A binder for this site had to cover exposed hydrophobic side chains while accommodating the charged groups among them and the backbone of nearby loops. The target was a nuclear transport factor 2 family protein from Streptomyces, and the binder an antibody Fv. All structures were computed, and each change in binding reflects how a structure prediction model rated that mutant's interface, with nothing measured.

Target sequence: MGRNTETLQRFLALIESGAIEEALRLMDPEVVIHEAESLPYSGDFHGPEGFIRLAETVFGLATLSLSDVRLLEDGDTVISRSKAKFTARATGRVLETEVVELYTFRDARIIEIDAFYKDTHAVVEILRP

Starting Fv: VH: EVQLQQSGAELVKPGASVKLSCTASGFTSTGLFIHWVKQRPEKGLEWIGRILLVFGSTKYDPKFQDKATITADTSSNTAYLQLSSLTSEDTAVYYCAGYVGVWKAYWGQGTTLTVSS VL: DIQMTQSPASLSASVGETVTITCRASGNIKIFLAWYQQKQGKSPQLLVYNAYVLADGVPSRFSGSGSGTQYSLKINSLQPEDFGSYYCQHYKDDPYTFGGGTKLEIK

Predicted structure:
């Protein structure tokens, strides 16, 4: 198991536990997060500040839990495949789907997160008021 | 219970500088943004900038880049807005606003700044 | 920089009426829009975030809608406590500009 996989596991655990400051320290200051174009929160989010804004926006729309997380490391990239459960706050409706995220590392810090959804359309529809 | 307490009203002369403060209490998490907002009656609300307390990083509206400096003291959970080279155009109420967790916005009570010769 | 054009600038309505306030963004701001209420002499208060999510404690007679560049705040069955000023603000990219405001007066 490589150093980048260990860093990602720690990052995900810190986020889950709410230790946000420690989690942010695992990100490169120039990190960028890419979200799928059709999503209500689509776009590129820069820096740890952008990550917080994105996270708060998403959590303002839905609760999100990840399970069955599988990690594959290739060079500077760790691929995360997981089951994702969205519960929309406005309606209480639930979506279970799958997400793949590509985490690129530089100097043992996250520099890029590229998010892919198995069914982006379903995510858009569950988040509709 | 989250509160943002702002410093008291200021009466200052043109050309001076002033430093306004905003102290957060009841916040237990890092990652808090403090935003500064200016309000003149004829202009409504104007976003000045923000600071992320955990890193001290700032962003400004370009209109305020040469007027305002936002800083913070994380040991006291206090953000500051310094305004320089004051003119009558700087007479306004200044608000701070903070966000905690999922979009829970809290506003300070405002600080009235009067710039008068 | 994205500019917000808010309309109308002022609006008079009677208790019980339904009113709608609009904001237009000069660029696509997706979900990243908030609405604030400011009563005379008080600080702004968050009403709506993420374009349509009511902030805690906000009555259900308020609703937000819109996407892309066009956004609306609707107030059903207007109450005496609803008079004041209303502002939209985007937070898609820095700077987080406000709309010009709408002063809602009760007839």
């Amino acid at each position: 198991m490589g150093r980048n996989t260990e860093t990602l596991q720690r990052f995900l655990a810190l986020i889950e536990s709410g230790a946000i400051e420690e989690a942010l320290r695992l990100m490169d200051p120039e990190v960028v997060i890419h979200e799928a174009e059709s999503l209500p929160y689509s776009g590129d989010f820069h820096g740890p500040e952008g990550f917080i804004r994105l996270a708060e926006t998403v959590f303002g729309l839905a609760t999100l839990s990840l399970s069955d997380v599988r990690l594959l490391e290739d060079g500077d990239t760790v691929i995360s495949r997981s089951k994702a459960k969205f519960t929309a706050r406005a309606t209480g409706r639930v979506l279970e789907t799958e997400v793949v995220e590509l985490y690129t590392f530089r100097d043992a810090r996250i520099i890029e997160i590229d998010a892919f959804y198995k069914d982006t359309h379903a995510v858009v529809e569950i988040l509709r008021p | 219970e989250v509160q943002l307490q702002q410093s008291g009203a200021e009466l200052v002369k043109p050309g001076a500088s002033v430093k306004l403060s905003c102290t957060a209490s009841g916040f237990t998490s890092t990652g808090l943004f403090i935003h500064w907002v200016k309000q003149r009656p004829e202009k409504g609300l104007e976003w000045i900038g923000r600071i992320l307390l955990v890193f001290g990083s700032t962003k400004y509206d370009p209109k305020f880049q040469d007027k305002a400096t936002i800083t913070a003291d994380t040991s006291s959970n206090t953000a500051y807005l310094q305004l320089s080279s004051l003119t009558s155009e700087d007479t306004a109420v200044y608000y701070c606003a903070g966000y905690v967790g999922v979009w829970k916005a809290y506003w300070g009570q405002g600080t009235t700044l009067t710039v008068s010769s | 920089d994205i500019q917000m054009t808010q309309s109308p600038a002022s609006l008079s309505a009677s208790v019980g009426e339904t009113v709608t306030i609009t904001c237009r963004a000069s660029g696509n701001i997706k979900i990243f829009l908030a609405w604030y209420q400011q009563k005379q002499g008080k600080s702004p208060q968050l009403l709506v975030y993420n374009a349509y999510v009511l902030a805690d404690g906000v009555p259900s007679r308020f609703s937000g809608s819109g996407s892309g560049t066009q956004y609306s705040l609707k107030i059903n069955s207007l109450q005496p406590e609803d008079f004041g000023s209303y502002y939209c603000q985007h937070y898609k990219d820095d700077p987080y500009t406000f709309g010009g405001g709408t002063k809602l007066e009760i007839k």

Numbering runs sequentially along each chain. Binder residues are marked heavy or light, and all others belong to the target. Initially, the heavy chain lay against helical residues around E49 and I52, while the light chain reached from the P40 loop across R53 and L61 to P129. Each mutant was compared with the baseline, the best design up to then.

The first mutant combined light F to Y at position 32 with light Y to R at position 52, and was strongly disfavored by the calculation. Light F32 had nestled against Y41, F45 and T57, while light Y52 touched P129 and hydrogen-bonded to the L127 backbone. Both replacements added polarity, but no reliable complex emerged to show which mattered.

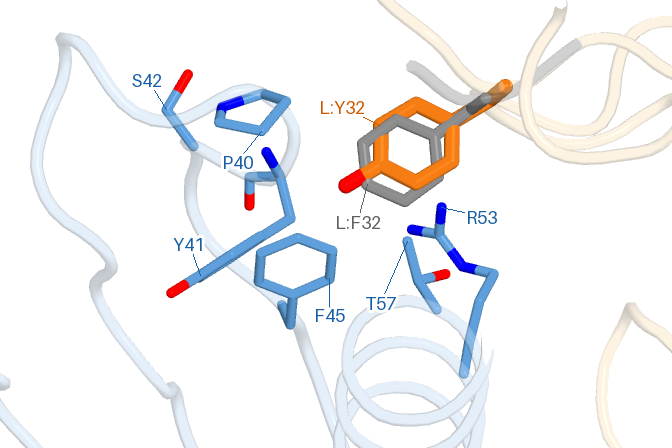
Light F to Y at position 32 near target Y41, F45 and T57, with the old side chain gray, the new one orange and target residues blue. Each close-up shows one of several predicted models, with close polar atoms joined by dashes; the text follows the consensus of the predictions, so the two can differ.

Light K to H at position 30, with light Y to S at position 52, was predicted to weaken binding greatly. Light K30 had hydrogen-bonded to S42 and the E37 backbone. Shorter side chains might have fallen short of their partners at both positions, although the mutant's placement was too uncertain to tell.

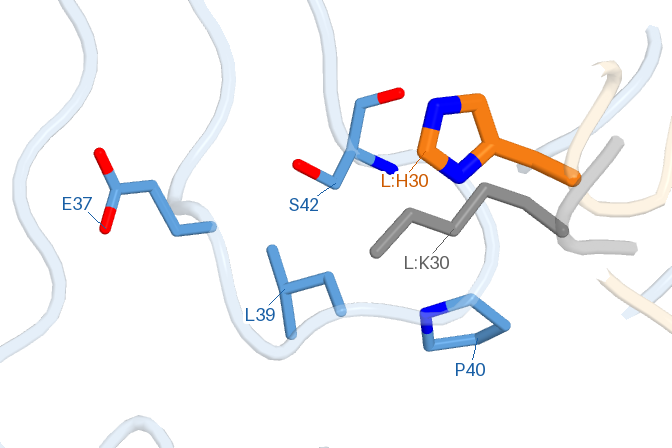
Light K to H at position 30 near target E37, P40 and S42.

Heavy F to Y at position 33 and light V to S at position 53 left predicted binding about the same. Heavy Y33 kept the contacts with E49 and I52 and added a hydrogen bond to the E49 backbone. Light S53, like the valine, only grazed the target. The extra bond brought no net gain, and the baseline stood.

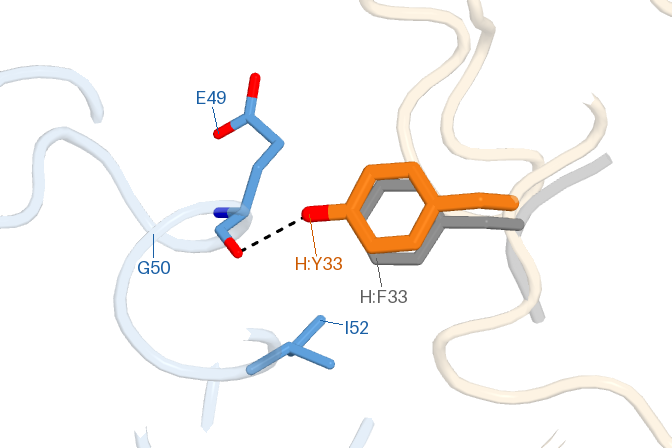
Heavy F to Y at position 33 near target E49 and I52.

The calculation strongly disfavored heavy L to W at position 52 paired with light K to S at position 30. Heavy L52 had rested against E49 and I52, where an indole may have been too bulky, and serine lacked the lysine's reach toward E37. Without a dependable model of the complex, both explanations remained conjecture.

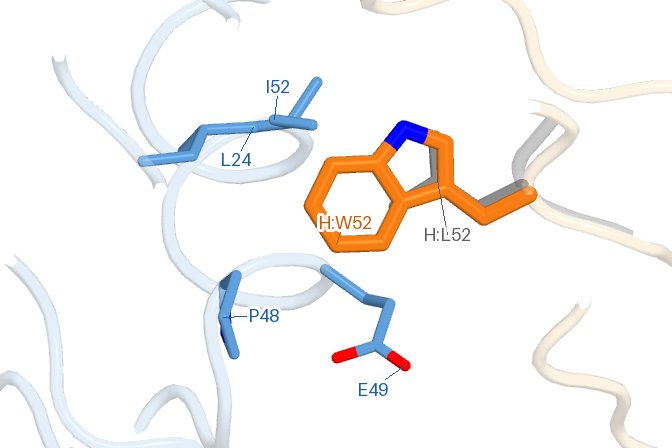
Heavy L to W at position 52, laid onto the earlier design's pose, near target L24, P48, E49 and I52.

Light I to S at position 31, made alone, was predicted to weaken binding sharply. The isoleucine had contacted P40, Y41 and L61 and formed a backbone-to-backbone hydrogen bond with P40. The mutant could not be placed with confidence. Since serine could in principle make the same backbone bond, the loss of hydrophobic surface was the likelier cause.

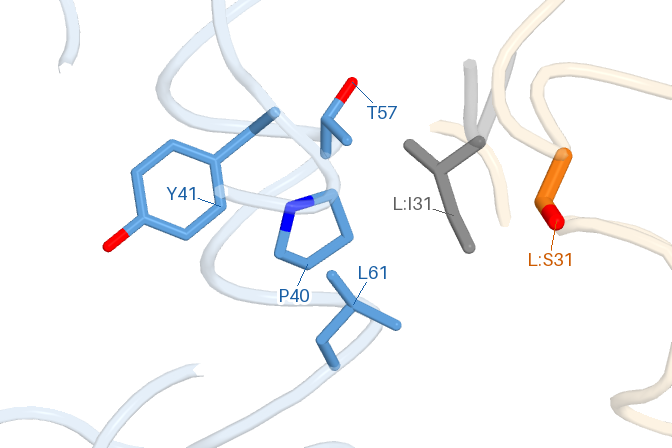
Light I to S at position 31 near target P40, Y41 and L61.

Light Y to F at position 52, with light V to I at position 53, made little difference to the calculation. Light F52 lost the bond to L127 but lay against L61 and P129, while light I53 merely brushed G60 and A90. The hydroxyl appeared dispensable in this pairing, though neither replacement was kept.

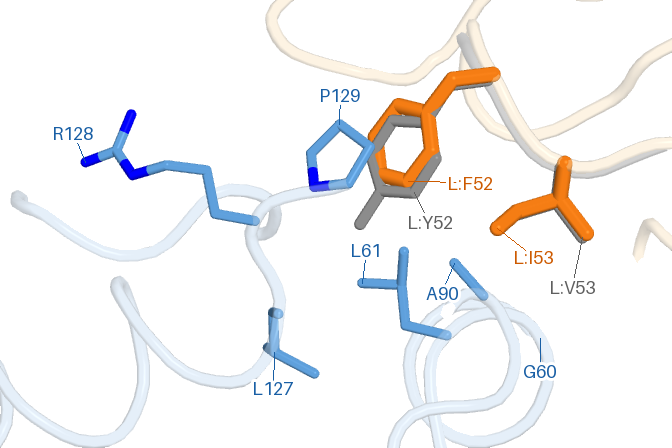
Light Y to F at position 52 and V to I at position 53 near target L61, A90, L127 and P129.

Light Y to T at position 91 was predicted to weaken binding. The backbone of light Y91 had hydrogen-bonded to R53, whereas threonine made only a glancing contact, and the bond from light I31 to P40 also disappeared. The ring may have helped position the surrounding light-chain loops.

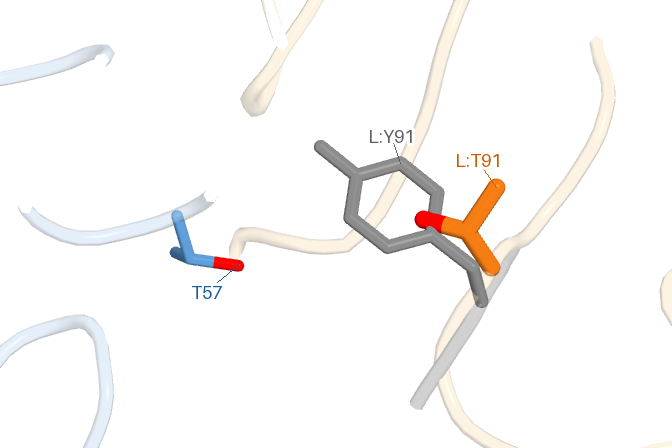
Light Y to T at position 91 near target T57.

Heavy F to L at position 55, together with heavy Y to K at position 99, was favored by the calculation and became the baseline. Heavy L55 met L24 and P48 just as phenylalanine had, and neither residue at heavy position 99 touched the target consistently. The contacts did not explain the gain or assign it to either replacement.

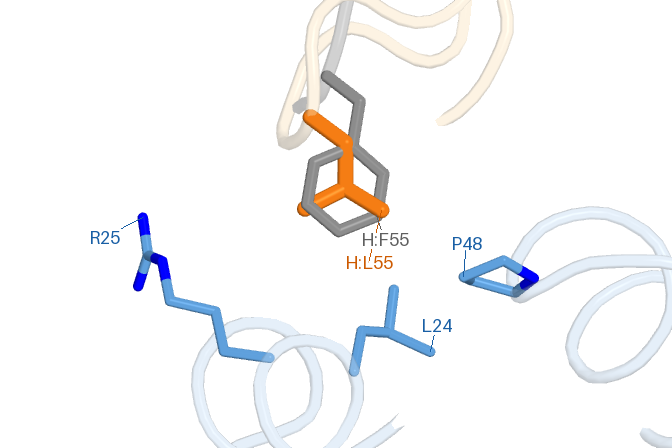
Heavy F to L at position 55 near target L24 and P48.

Light I to V at position 31 was predicted to strengthen binding and was carried forward. Valine kept the contacts with P40 and L61 and recovered the backbone bond to P40, which the preceding baseline had lacked. Light Y52 also gained contact with A90. Unlike serine, valine preserved a hydrophobic surface, and its smaller size perhaps let the backbones settle together.

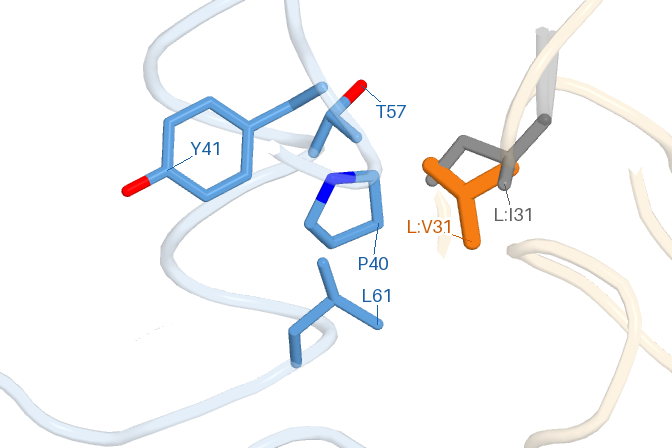
Light I to V at position 31 near target P40, Y41 and L61.

Heavy S to T at position 57 and light K to F at position 92 were jointly disfavored by the calculation. Heavy T57 hydrogen-bonded to E49, which the serine only skimmed in this baseline, and light F92 retained the backbone bond to R53. However, light K30 lost its bond to E37, possibly outweighing the new one.

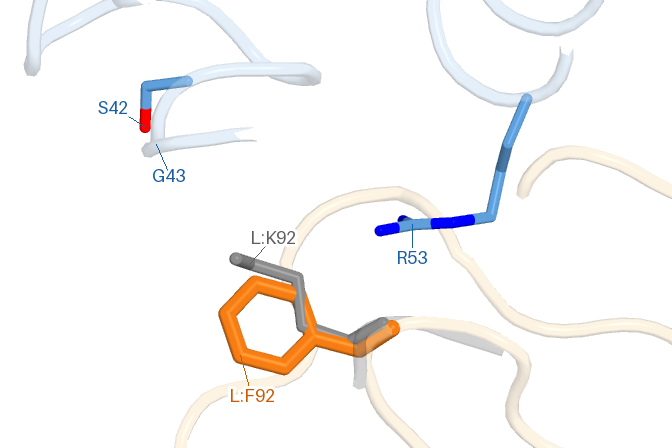
Light K to F at position 92 near target S42, G43 and R53.

Predicted binding also weakened with light K to R at position 30 and light K to N at position 92. Light N92 preserved the backbone bond to R53. Light R30 bonded to the S42 backbone, lost E37 and brought its positive charge close to R53, while light V31 lost its P40 bond and L61 contact. Repulsion and a displaced loop were plausible contributors.

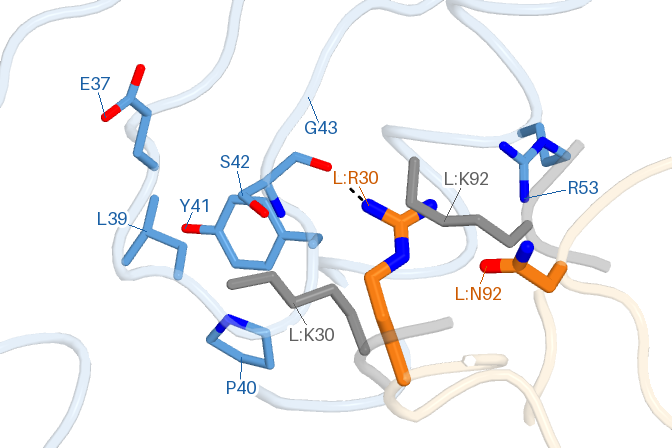
Light K to R at position 30 and K to N at position 92 near target E37, P40, S42 and R53.

Light F to L at position 32, with light Y to H at position 52, was predicted to weaken binding severely. Light L32 kept T57 but lost Y41 and F45. Light H52 kept P129 but lost L61, A90 and the L127 bond, and light V31 came away from P40 and L61. New hydrogen bonds to the G60 and S42 backbones apparently could not compensate for the lost packing.

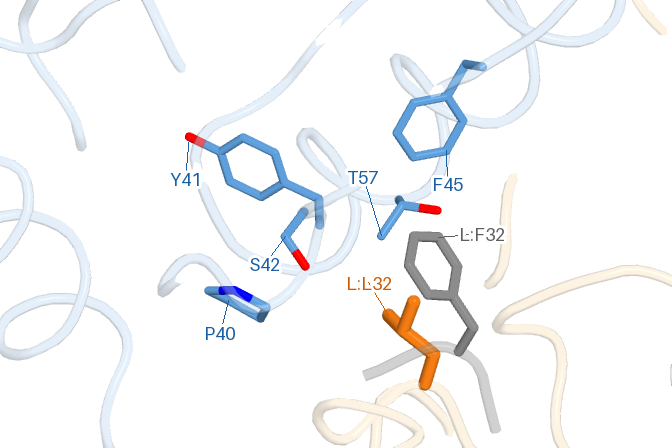
Light F to L at position 32 near target Y41, F45 and T57.

Heavy L to D at position 55 plus heavy G to D at position 101 was strongly disfavored by the calculation. Heavy D55 scarcely reached P48, against which leucine had rested, and heavy D101 lost the glycine's faint contact with E56. Carboxylates probably suited neither the nonpolar patch nor the acidic surroundings.

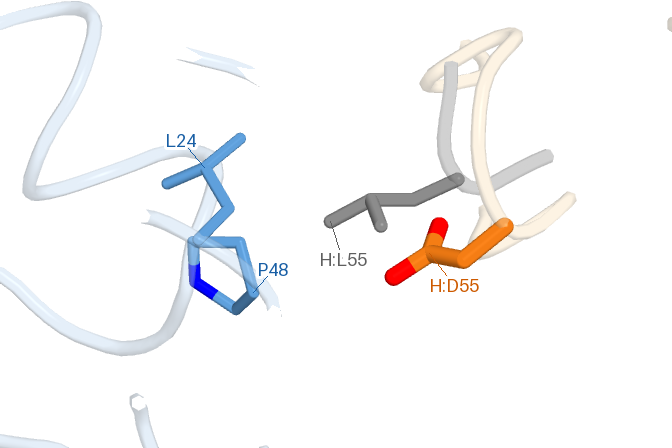
Heavy L to D at position 55 near target L24 and P48.

The calculation favored heavy F to W at position 33 combined with light V to L at position 53, and both entered the baseline. Heavy W33 retained E49 and I52, reached R53 and hydrogen-bonded to E56, as an indole NH can. Light L53 turned a marginal contact into packing against L61, R89 and A90, and heavy V102 gained T57. Both larger side chains seemed to fill available space, though their contributions were not separated.

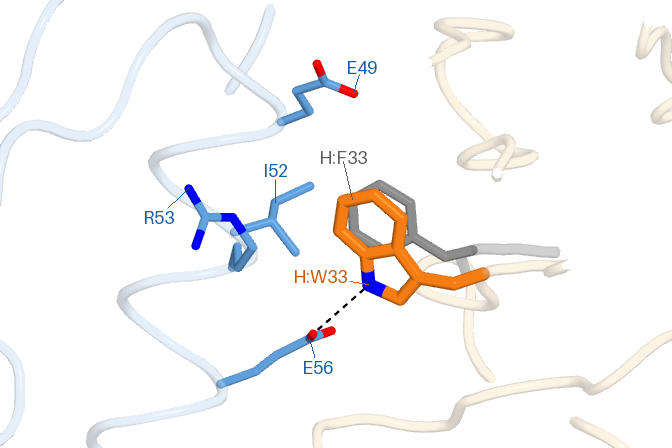
Heavy F to W at position 33 near target E49, I52, R53 and E56.

Heavy L to E at position 55 and heavy V to D at position 102 produced a large predicted weakening of binding. Heavy L55 had contacted L24, P48 and E49, and heavy V102 had contacted E56 and T57. No trustworthy arrangement was found, but each replacement would have put negative charge beside a target glutamate.

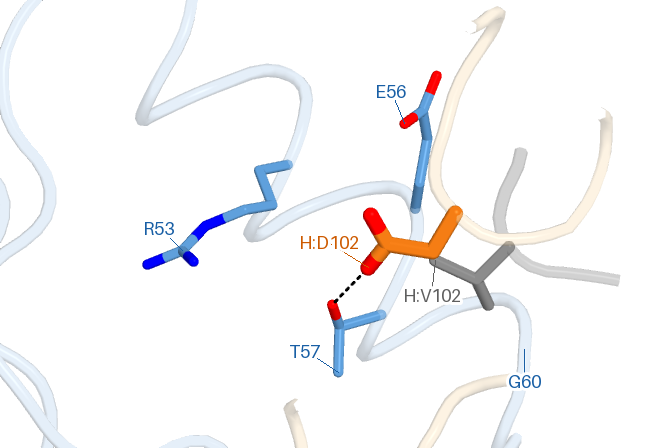
Heavy V to D at position 102 near target R53, E56 and T57.

Heavy G to I at position 31 was predicted to strengthen binding and was retained. Glycine had only brushed E56, whereas isoleucine settled against I20 and I52, and heavy W33 gained packing against E56. Covering this hydrophobic patch probably explained the gain, despite light D94 now lying near the similarly charged E49.

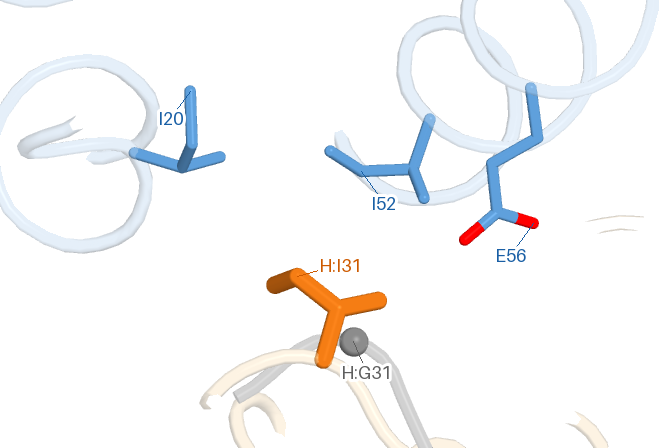
Heavy G to I at position 31 near target I20, I52 and E56.

Heavy L to Y at position 52, with light D to Y at position 93, was strongly disfavored by the calculation. Heavy Y52 kept E49 and reached L24, but heavy L55 lost both, and heavy W33 lost R53. Light Y93 gave up the aspartate's slight contact with R53, although light K92 gained a bond to the S42 backbone. The ring at heavy position 52 may have crowded its neighbors, as suspected for tryptophan.

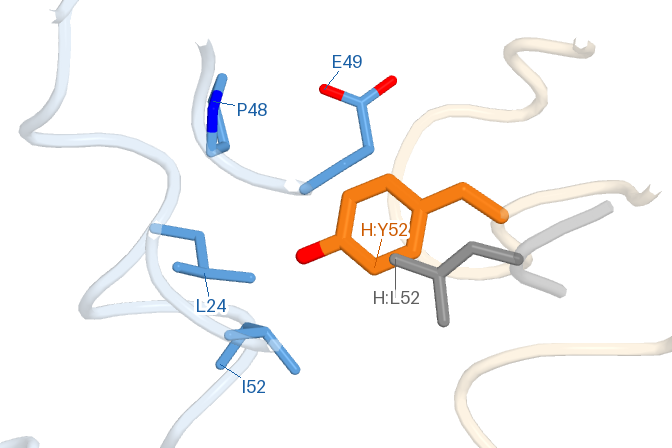
Heavy L to Y at position 52 near target L24, P48, E49 and I52.

The best design therefore carried heavy I31, W33, L55 and K99 with light V31 and L53. Its interface was modelled confidently, and it was predicted to bind far more strongly than the start.

Final Fv: VH: EVQLQQSGAELVKPGASVKLSCTASGFTSTILWIHWVKQRPEKGLEWIGRILLVLGSTKYDPKFQDKATITADTSSNTAYLQLSSLTSEDTAVYYCAGKVGVWKAYWGQGTTLTVSS VL: DIQMTQSPASLSASVGETVTITCRASGNIKVFLAWYQQKQGKSPQLLVYNAYLLADGVPSRFSGSGSGTQYSLKINSLQPEDFGSYYCQHYKDDPYTFGGGTKLEIK

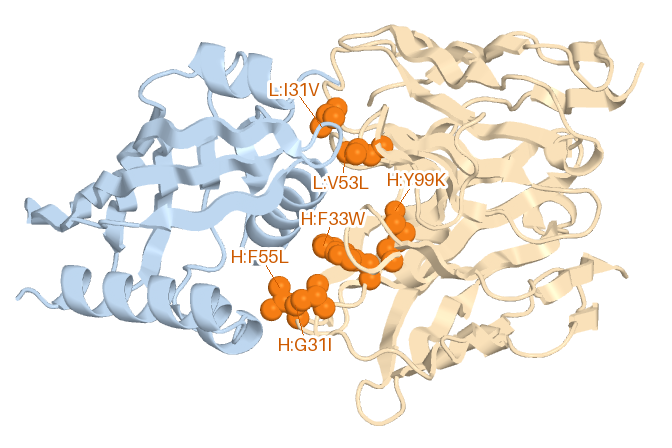
The final complex, with the target pale blue, the binder pale orange and side chains that differ from the start as orange spheres.

On the heavy chain, the predictions favored isoleucine at position 31 against target I20 and I52, tryptophan at 33 bonding to E56, and nonpolar residues at 55 and 102 over the L24/P48 patch and E56/T57. On the light chain, they favored lysine at 30 reaching E37 and S42, valine at 31 between P40 and L61, and phenylalanine at 32 against Y41 and F45. Tyrosine or phenylalanine suited light position 52 beside P129, leucine suited light 53 beside L61 and A90, and tyrosine was preferred to threonine at light 91. Target R53 was held by hydrogen bonds from light Y96 and the light K92 backbone.

The calculation disfavored acidic residues near target E49 and E56, large rings at heavy position 52, serine at light 31, and replacements that loosened the light chain's hold on the P40 loop. Most of these preferences came from paired replacements and remained inferences. Overall, the predictions favored well-fitted hydrophobic contact that preserved the backbone bonds, and an added hydrogen bond did not guarantee a gain.